# Fitting a minibinder to a CBM39 domain

The site on this CBM39 domain-containing protein from Endopterygota poses a problem of mixed chemistry. Its strands and loops present aromatic and aliphatic side chains among charged residues and exposed backbone groups. A binder has to cover nonpolar surface while compensating any polar group that it cuts off from water.

Target sequence: MEAVLYLALTIVSSNLIFAQDYTVPEPTIEVFTPKGFQISIPHEEGINLFAFHGNINVPMEGLDAGQFSRDILKRRGDRWVFEDKRSKLKKGDVIYYWLFVIKDSLGYRYDDGVFIVEGNLINNCLSFI

Starting minibinder, 75 residues: QAPSNEEIIKDDDKLIEAAREGIPSKLLIYLESRSKNNPKAKKAFKALIEAIKEAKSYDSPEVIKAFKKLAKILN

Co-folded model of the target and the binder:
Amino acid sequence: MEAVLYLALTIVSSNLIFAQDYTVPEPTIEVFTPKGFQISIPHEEGINLFAFHGNINVPMEGLDAGQFSRDILKRRGDRWVFEDKRSKLKKGDVIYYWLFVIKDSLGYRYDDGVFIVEGNLINNCLSFI
Amino acid sequence: QAPSNEEIIKDDDKLIEAAREGIPSKLLIYLESRSKNNPKAKKAFKALIEAIKEAKSYDSPEVIKAFKKLAKILN
């Protein structure tokens, strides 16, 4: 008797969980010395595309491609990673950006991204991959 | 100078160039928006995303075929 009731309650709870929409999370942004930066989001089941569009010190205008524009079609471990190896960023520089993610064949955006470079730059080792 | 998304889907050569050169995220946003009120287009958009997932590339025969199929439905 109790097992049947627990099964029914479990099924209802599972259905409610599946109804929630995905939201593109705030990315992890890492700025390296002497140069380079990365922007990444965690992988979730069903994500198969991550795109970064950004400018340094120039606000984005609409869905502009930006100075930096790249679609990432292959996951790097448990994250989706954009990497630039050339830009020298300093404290007070601003990265303006927007993100695009395809999850379960639906498109999701993170709009109006703003990241202000702080004084805690990361030493550039050799493991940017 | 760059063609609009509307121009891209009307011309196979522009569609192939877009797949190779990398304005696909803006194109994918446009295609999803154009597809949401058309069940055949929604199915074709899902097939396009699956083709991209399988190929891990925009420039594969299967992805280009899926782009063309969706473009035909929308035109």

All structures and binding effects here are predicted by a model, and none is an experimental observation. Each candidate is made from, and compared with, the working design, meaning the best design so far.

## 1. E32K

Predicted binding is sharply reduced by E32K. In helix 3 of the binder, E32 rests against target L106 and hydrogen-bonds to the backbone of target G107. With lysine, the model finds no reliable placement for the binder. A carboxylate can accept a hydrogen bond from a backbone NH and an ammonium group cannot, which may explain the loss.

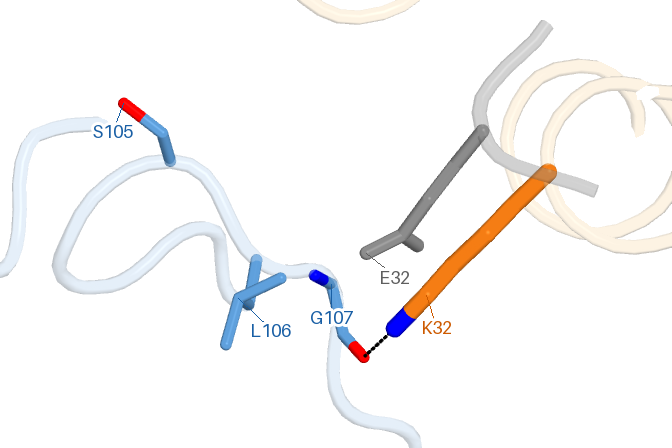
E32K beside target S105, L106 and G107, with the old side chain in gray, the new one in orange and target residues in blue. Only one of the repeated predictions is pictured each time, with dashes for its possible hydrogen bonds; the text follows the consensus of the predictions, so the two can differ.

## 2. K53L

K53L is predicted to be very harmful. The binder's K53, in helix 4, lies against target N48, whereas the leucine candidate has an uncertain binding geometry. A flexible side chain with a charged tip plausibly suits this polar neighbor better than a branched hydrocarbon, though that contact hardly explains so large an effect.

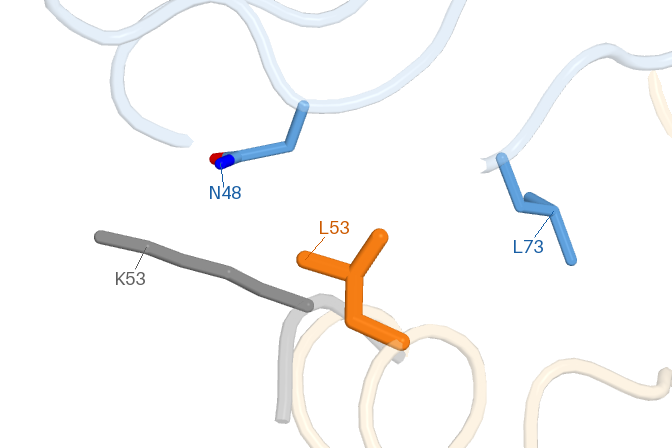
K53L with target N48 and L73.

## 3. Y58D

The predicted effect of Y58D is strongly negative. From a binder loop, Y58 contacts target L49, D71 and L73 and hydrogen-bonds to that same D71. The aspartate candidate cannot be positioned with confidence. It probably suffers both from losing the ring against the leucines and from bringing a negative charge toward another.

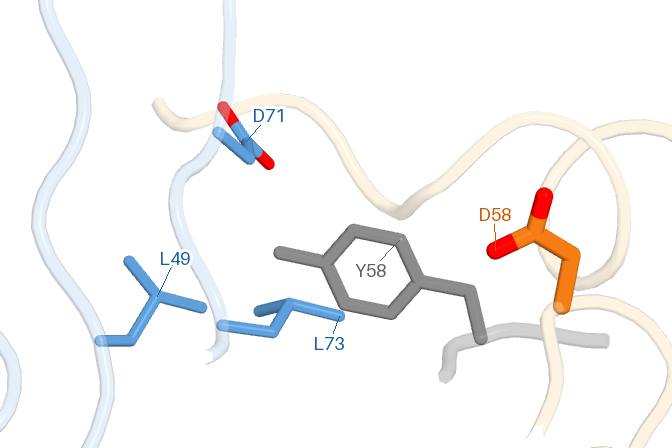
Y58D laid onto the earlier design's pose, near target L49, D71 and L73.

## 4. Y58F

Y58F makes the design much less likely to bind, by the model. Phenylalanine keeps the ring that meets target L49 and L73 but lacks the hydroxyl for bonding to target D71, and no dependable complex emerges. This suggests that the ring alone is insufficient.

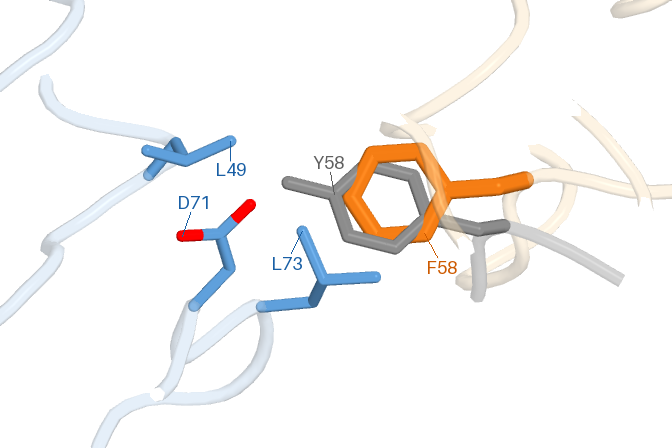
Y58F next to target L49, D71 and L73.

## 5. I52P

I52P is expected to hurt badly. The binder's I52 sits in helix 4 against target L73, and with proline the model settles on no clear arrangement. Proline removes a backbone hydrogen-bond donor along with the branched side chain, so a distorted helix may compound the lost packing.

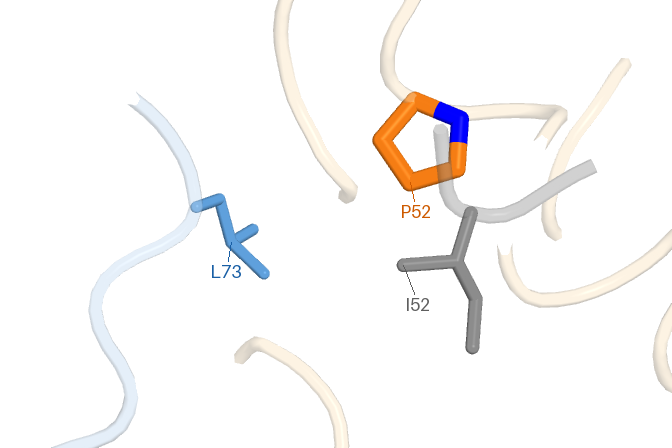
I52P beside target L73.

## 6. I29V

With I29V, predicted binding is reduced. I29 extends from binder helix 3 into a nonpolar patch formed by target L63, W98 and F100. Valine still meets the aromatic residues but no longer reaches the leucine, so the extra carbon of isoleucine appears to provide useful coverage.

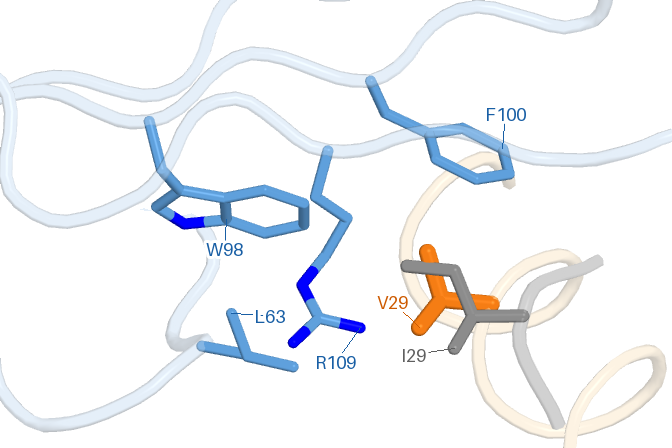
I29V among target L63, W98, F100 and R109.

## 7. G22Y

G22Y has a negative predicted effect. Neither residue makes a persistent target contact from this binder loop, so the contacts do not explain the result. One possibility is that the loop needs a backbone conformation more accessible to glycine.

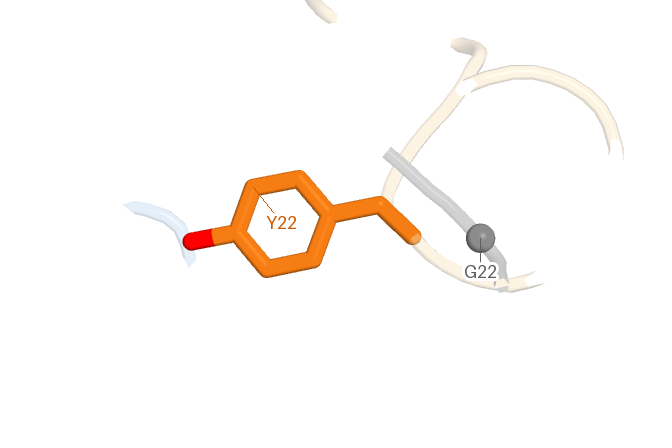
G22Y, with no target residue close enough to be drawn.

## 8. S25L

Predicted binding is greatly reduced by S25L. In binder helix 3, S25 hydrogen-bonds to target H53, touches target F100 and uses its backbone to bond to target D71. The leucine candidate has no trustworthy bound structure. Its larger side chain cannot hydrogen-bond and probably crowds a spot where the chains approach closely.

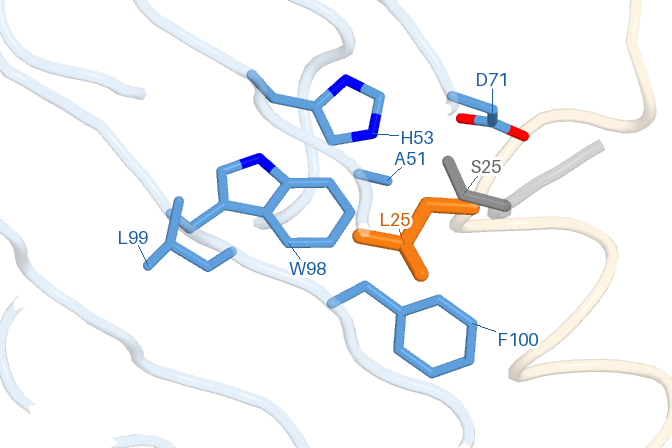
S25L laid onto the earlier design's pose, with target A51, H53, D71, W98, L99 and F100.

## 9. S57N

S57N leaves predicted binding essentially unchanged. Serine and asparagine both merely graze target L73 from a binder loop, consistent with a peripheral position where either small polar residue serves. The starting sequence remains the working design.

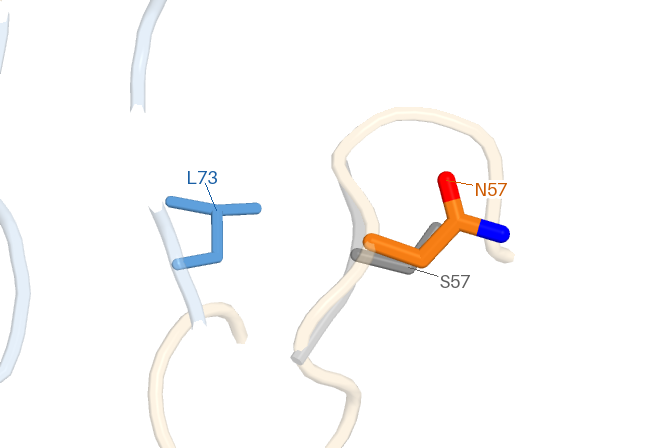
S57N near target L73.

## 10. F45W

Predicted binding is improved by F45W. In binder helix 4, F45 only brushes target S105, while tryptophan lies against target I102 and hydrogen-bonds to the target backbone at S105. The indole offers a broader surface and an NH donor, a likely source of the gain.

Elsewhere, binder S25 loses its backbone bond to target D71, binder I29 leaves target L63, and binder K46 leaves target S105. The balance is still favorable, and F45W enters the working design.

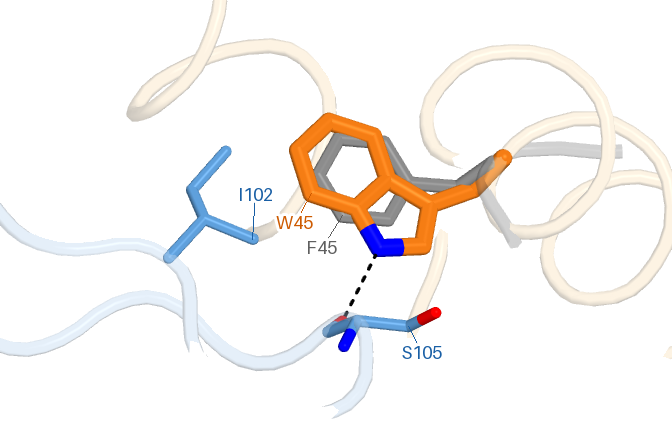
F45W with target I102 and S105.

## 11. I29A

I29A is predicted to be severely harmful. In the working design, binder I29 covers target W98 and F100, and with alanine the binder's position becomes uncertain. Together with the milder loss for valine, this suggests that the penalty grows as nonpolar bulk is removed.

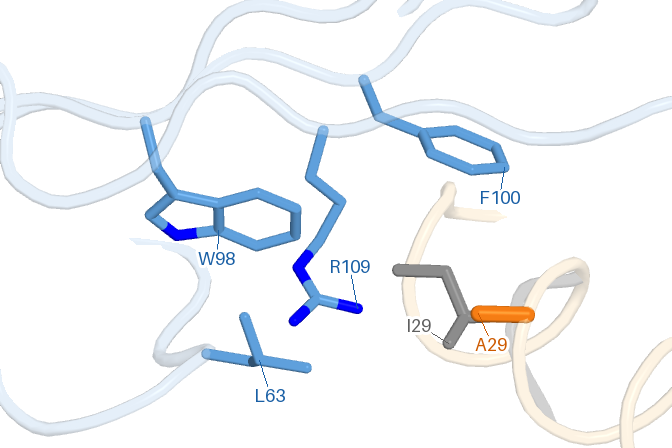
I29A laid onto the earlier design's pose, facing target L63, W98, F100 and R109.

## 12. K26R

K26R is expected to help. The lysine in binder helix 3 contacts target L63 and W98, and arginine keeps these while also reaching target A65. Because the charge is the same, the benefit may come from the longer reach and flat guanidinium group.

Binder S25 also regains its backbone bond to target D71 and binder I29 returns to target L63, although binder E32 no longer rests on target L106. The working design now carries F45W+K26R.

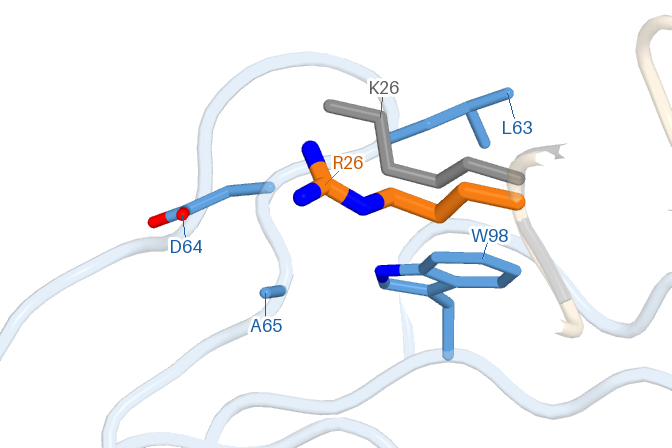
K26R alongside target L63, D64, A65 and W98.

## 13. Y58F

In this background, Y58F has a strongly negative predicted effect. The ring still contacts target L49, D71 and L73, but the hydrogen bond to the aspartate is gone. Binder W45 also loses target I102, and binder I52 loses target L73. The hydroxyl may therefore help to seat helix 4 as well as making its own bond.

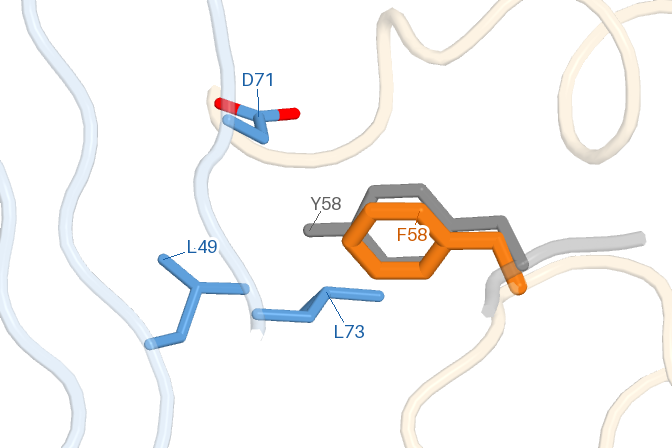
Y58F with target L49, D71 and L73.

## 14. K56G

K56G is predicted to be harmless, with no clear gain. The lysine in this binder loop leans on target K74, while glycine only skims target L73 and K74. Packing between like-charged side chains apparently contributes little. The working design keeps K56.

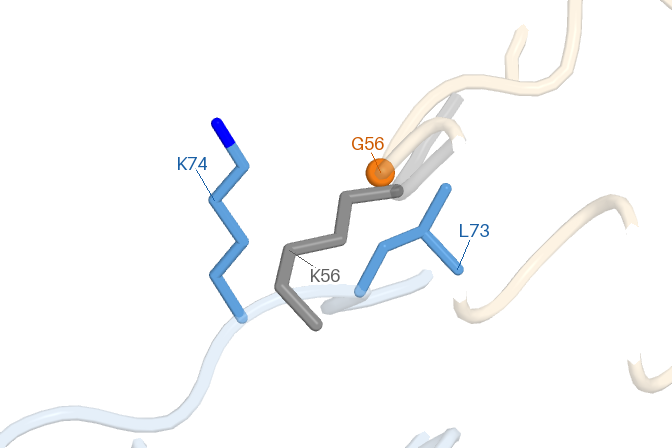
K56G near target L73 and K74.

## 15. L28I

By the model, the L28I candidate is far less likely to bind. In the working design, L28 of binder helix 3 has only glancing contact with target L49, I102 and F100, and isoleucine packs against the last of these. The contacts do not account for the loss. Branching next to the backbone might disturb the helix or its packing within the binder.

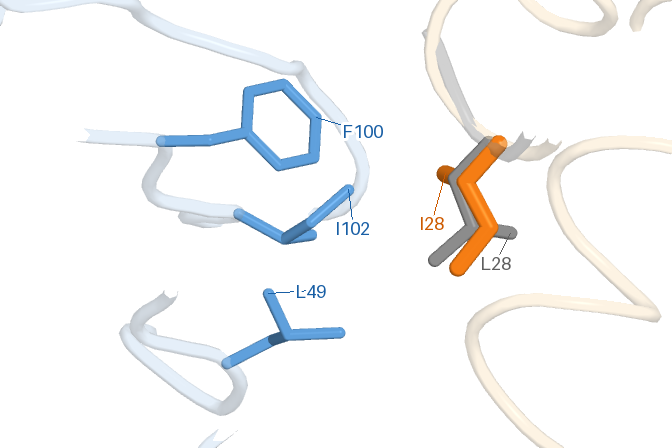
L28I among target L49, F100 and I102.

## 16. Y58K

Y58K is expected to hurt greatly. Lysine could in principle pair with target D71, the tyrosine's hydrogen-bond partner, yet the model gives no convincing complex. A flexible charged chain seems a poor substitute for a rigid ring that covers target L49 and L73 while holding a donor in place.

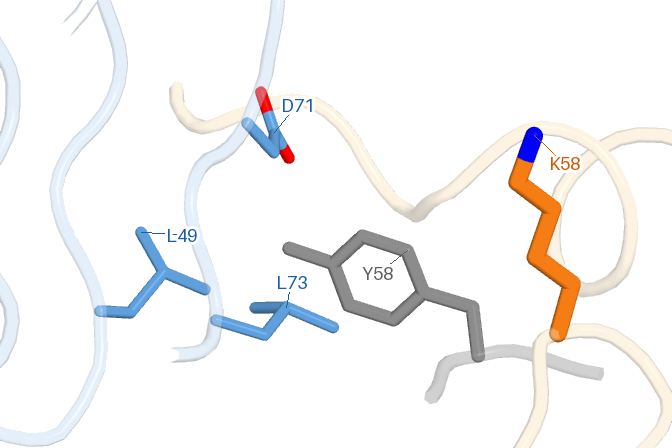
Y58K laid onto the earlier design's pose, beside target L49, D71 and L73.

## 17. E32K

Made on top of F45W+K26R, E32K again reduces predicted binding steeply. Binder E32 now retains just its hydrogen bond to the backbone of target G107, and the lysine candidate lacks a well-defined placement. With the packing on target L106 already absent, the result points toward the hydrogen bond, though charge reversal could also contribute.

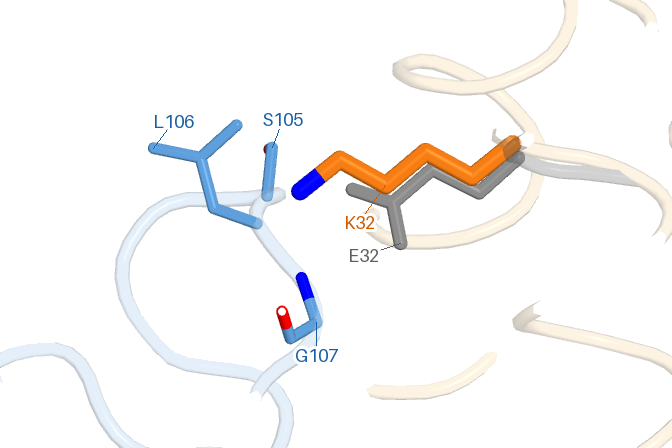
E32K laid onto the earlier design's pose, near target S105, L106 and G107.

## 18. K56F

Predicted binding is about the same with K56F. Phenylalanine lies against target K74, as the binder's lysine does. Since lysine, glycine and phenylalanine fare alike, this loop position seems insensitive to size and charge. The replacement is not carried forward.

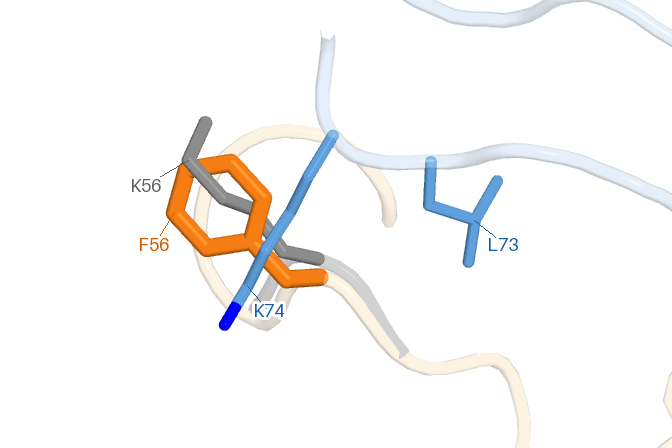
K56F beside target L73 and K74.

## The resulting design

The best design overall is F45W+K26R. Its predicted binding is greatly improved over the start, and its interface is modelled with confidence.

Final sequence: QAPSNEEIIKDDDKLIEAAREGIPSRLLIYLESRSKNNPKAKKAWKALIEAIKEAKSYDSPEVIKAFKKLAKILN

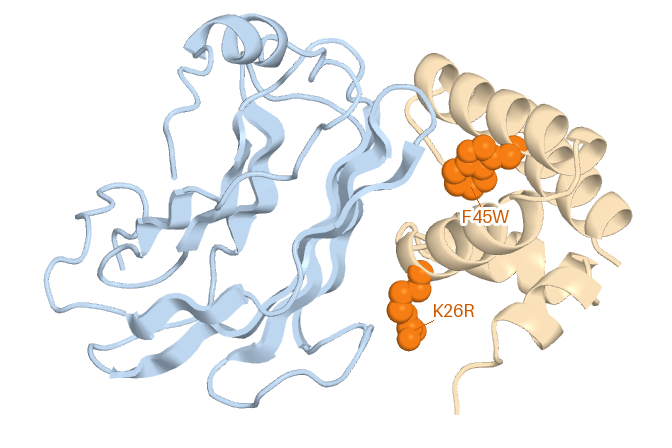
The whole final complex, with the target in pale blue, the binder in pale orange and the side chains changed by F45W+K26R as orange spheres.

## What this target wants from a binder

The predictions favor nonpolar coverage combined with well-placed hydrogen bonds. On binder helix 3, that means a small polar S25 bonding to target H53 and D71, a long R26 across target L63, A65 and W98, and a full-sized I29 over target L63, W98 and F100. Binder position 32 favors an acceptor, glutamate, for the backbone of target G107.

Elsewhere, the model prefers aromatic side chains that can also donate a hydrogen bond. Binder W45 engages target I102 and the backbone of target S105, while binder Y58 joins packing on target L49 and L73 with a bond to target D71. Phenylalanine fares worse at both positions. Around them, binder I49 meets target I102 and S105, binder I52 meets target L73, and binder K53 meets target N48. Binder I23 lies on target S69 and R70, though neither it nor I49 is tested by replacement.

The predictions argue against shrinking binder position 29, putting leucine at 25 or 53, reversing the charge at 32, or giving up tyrosine at 58. They also disfavor proline at 52, isoleucine at 28 and tyrosine at 22, possibly through effects on the binder's own shape. Binder loop positions 56 and 57 tolerate the replacements tried, with no clear gain in predicted binding.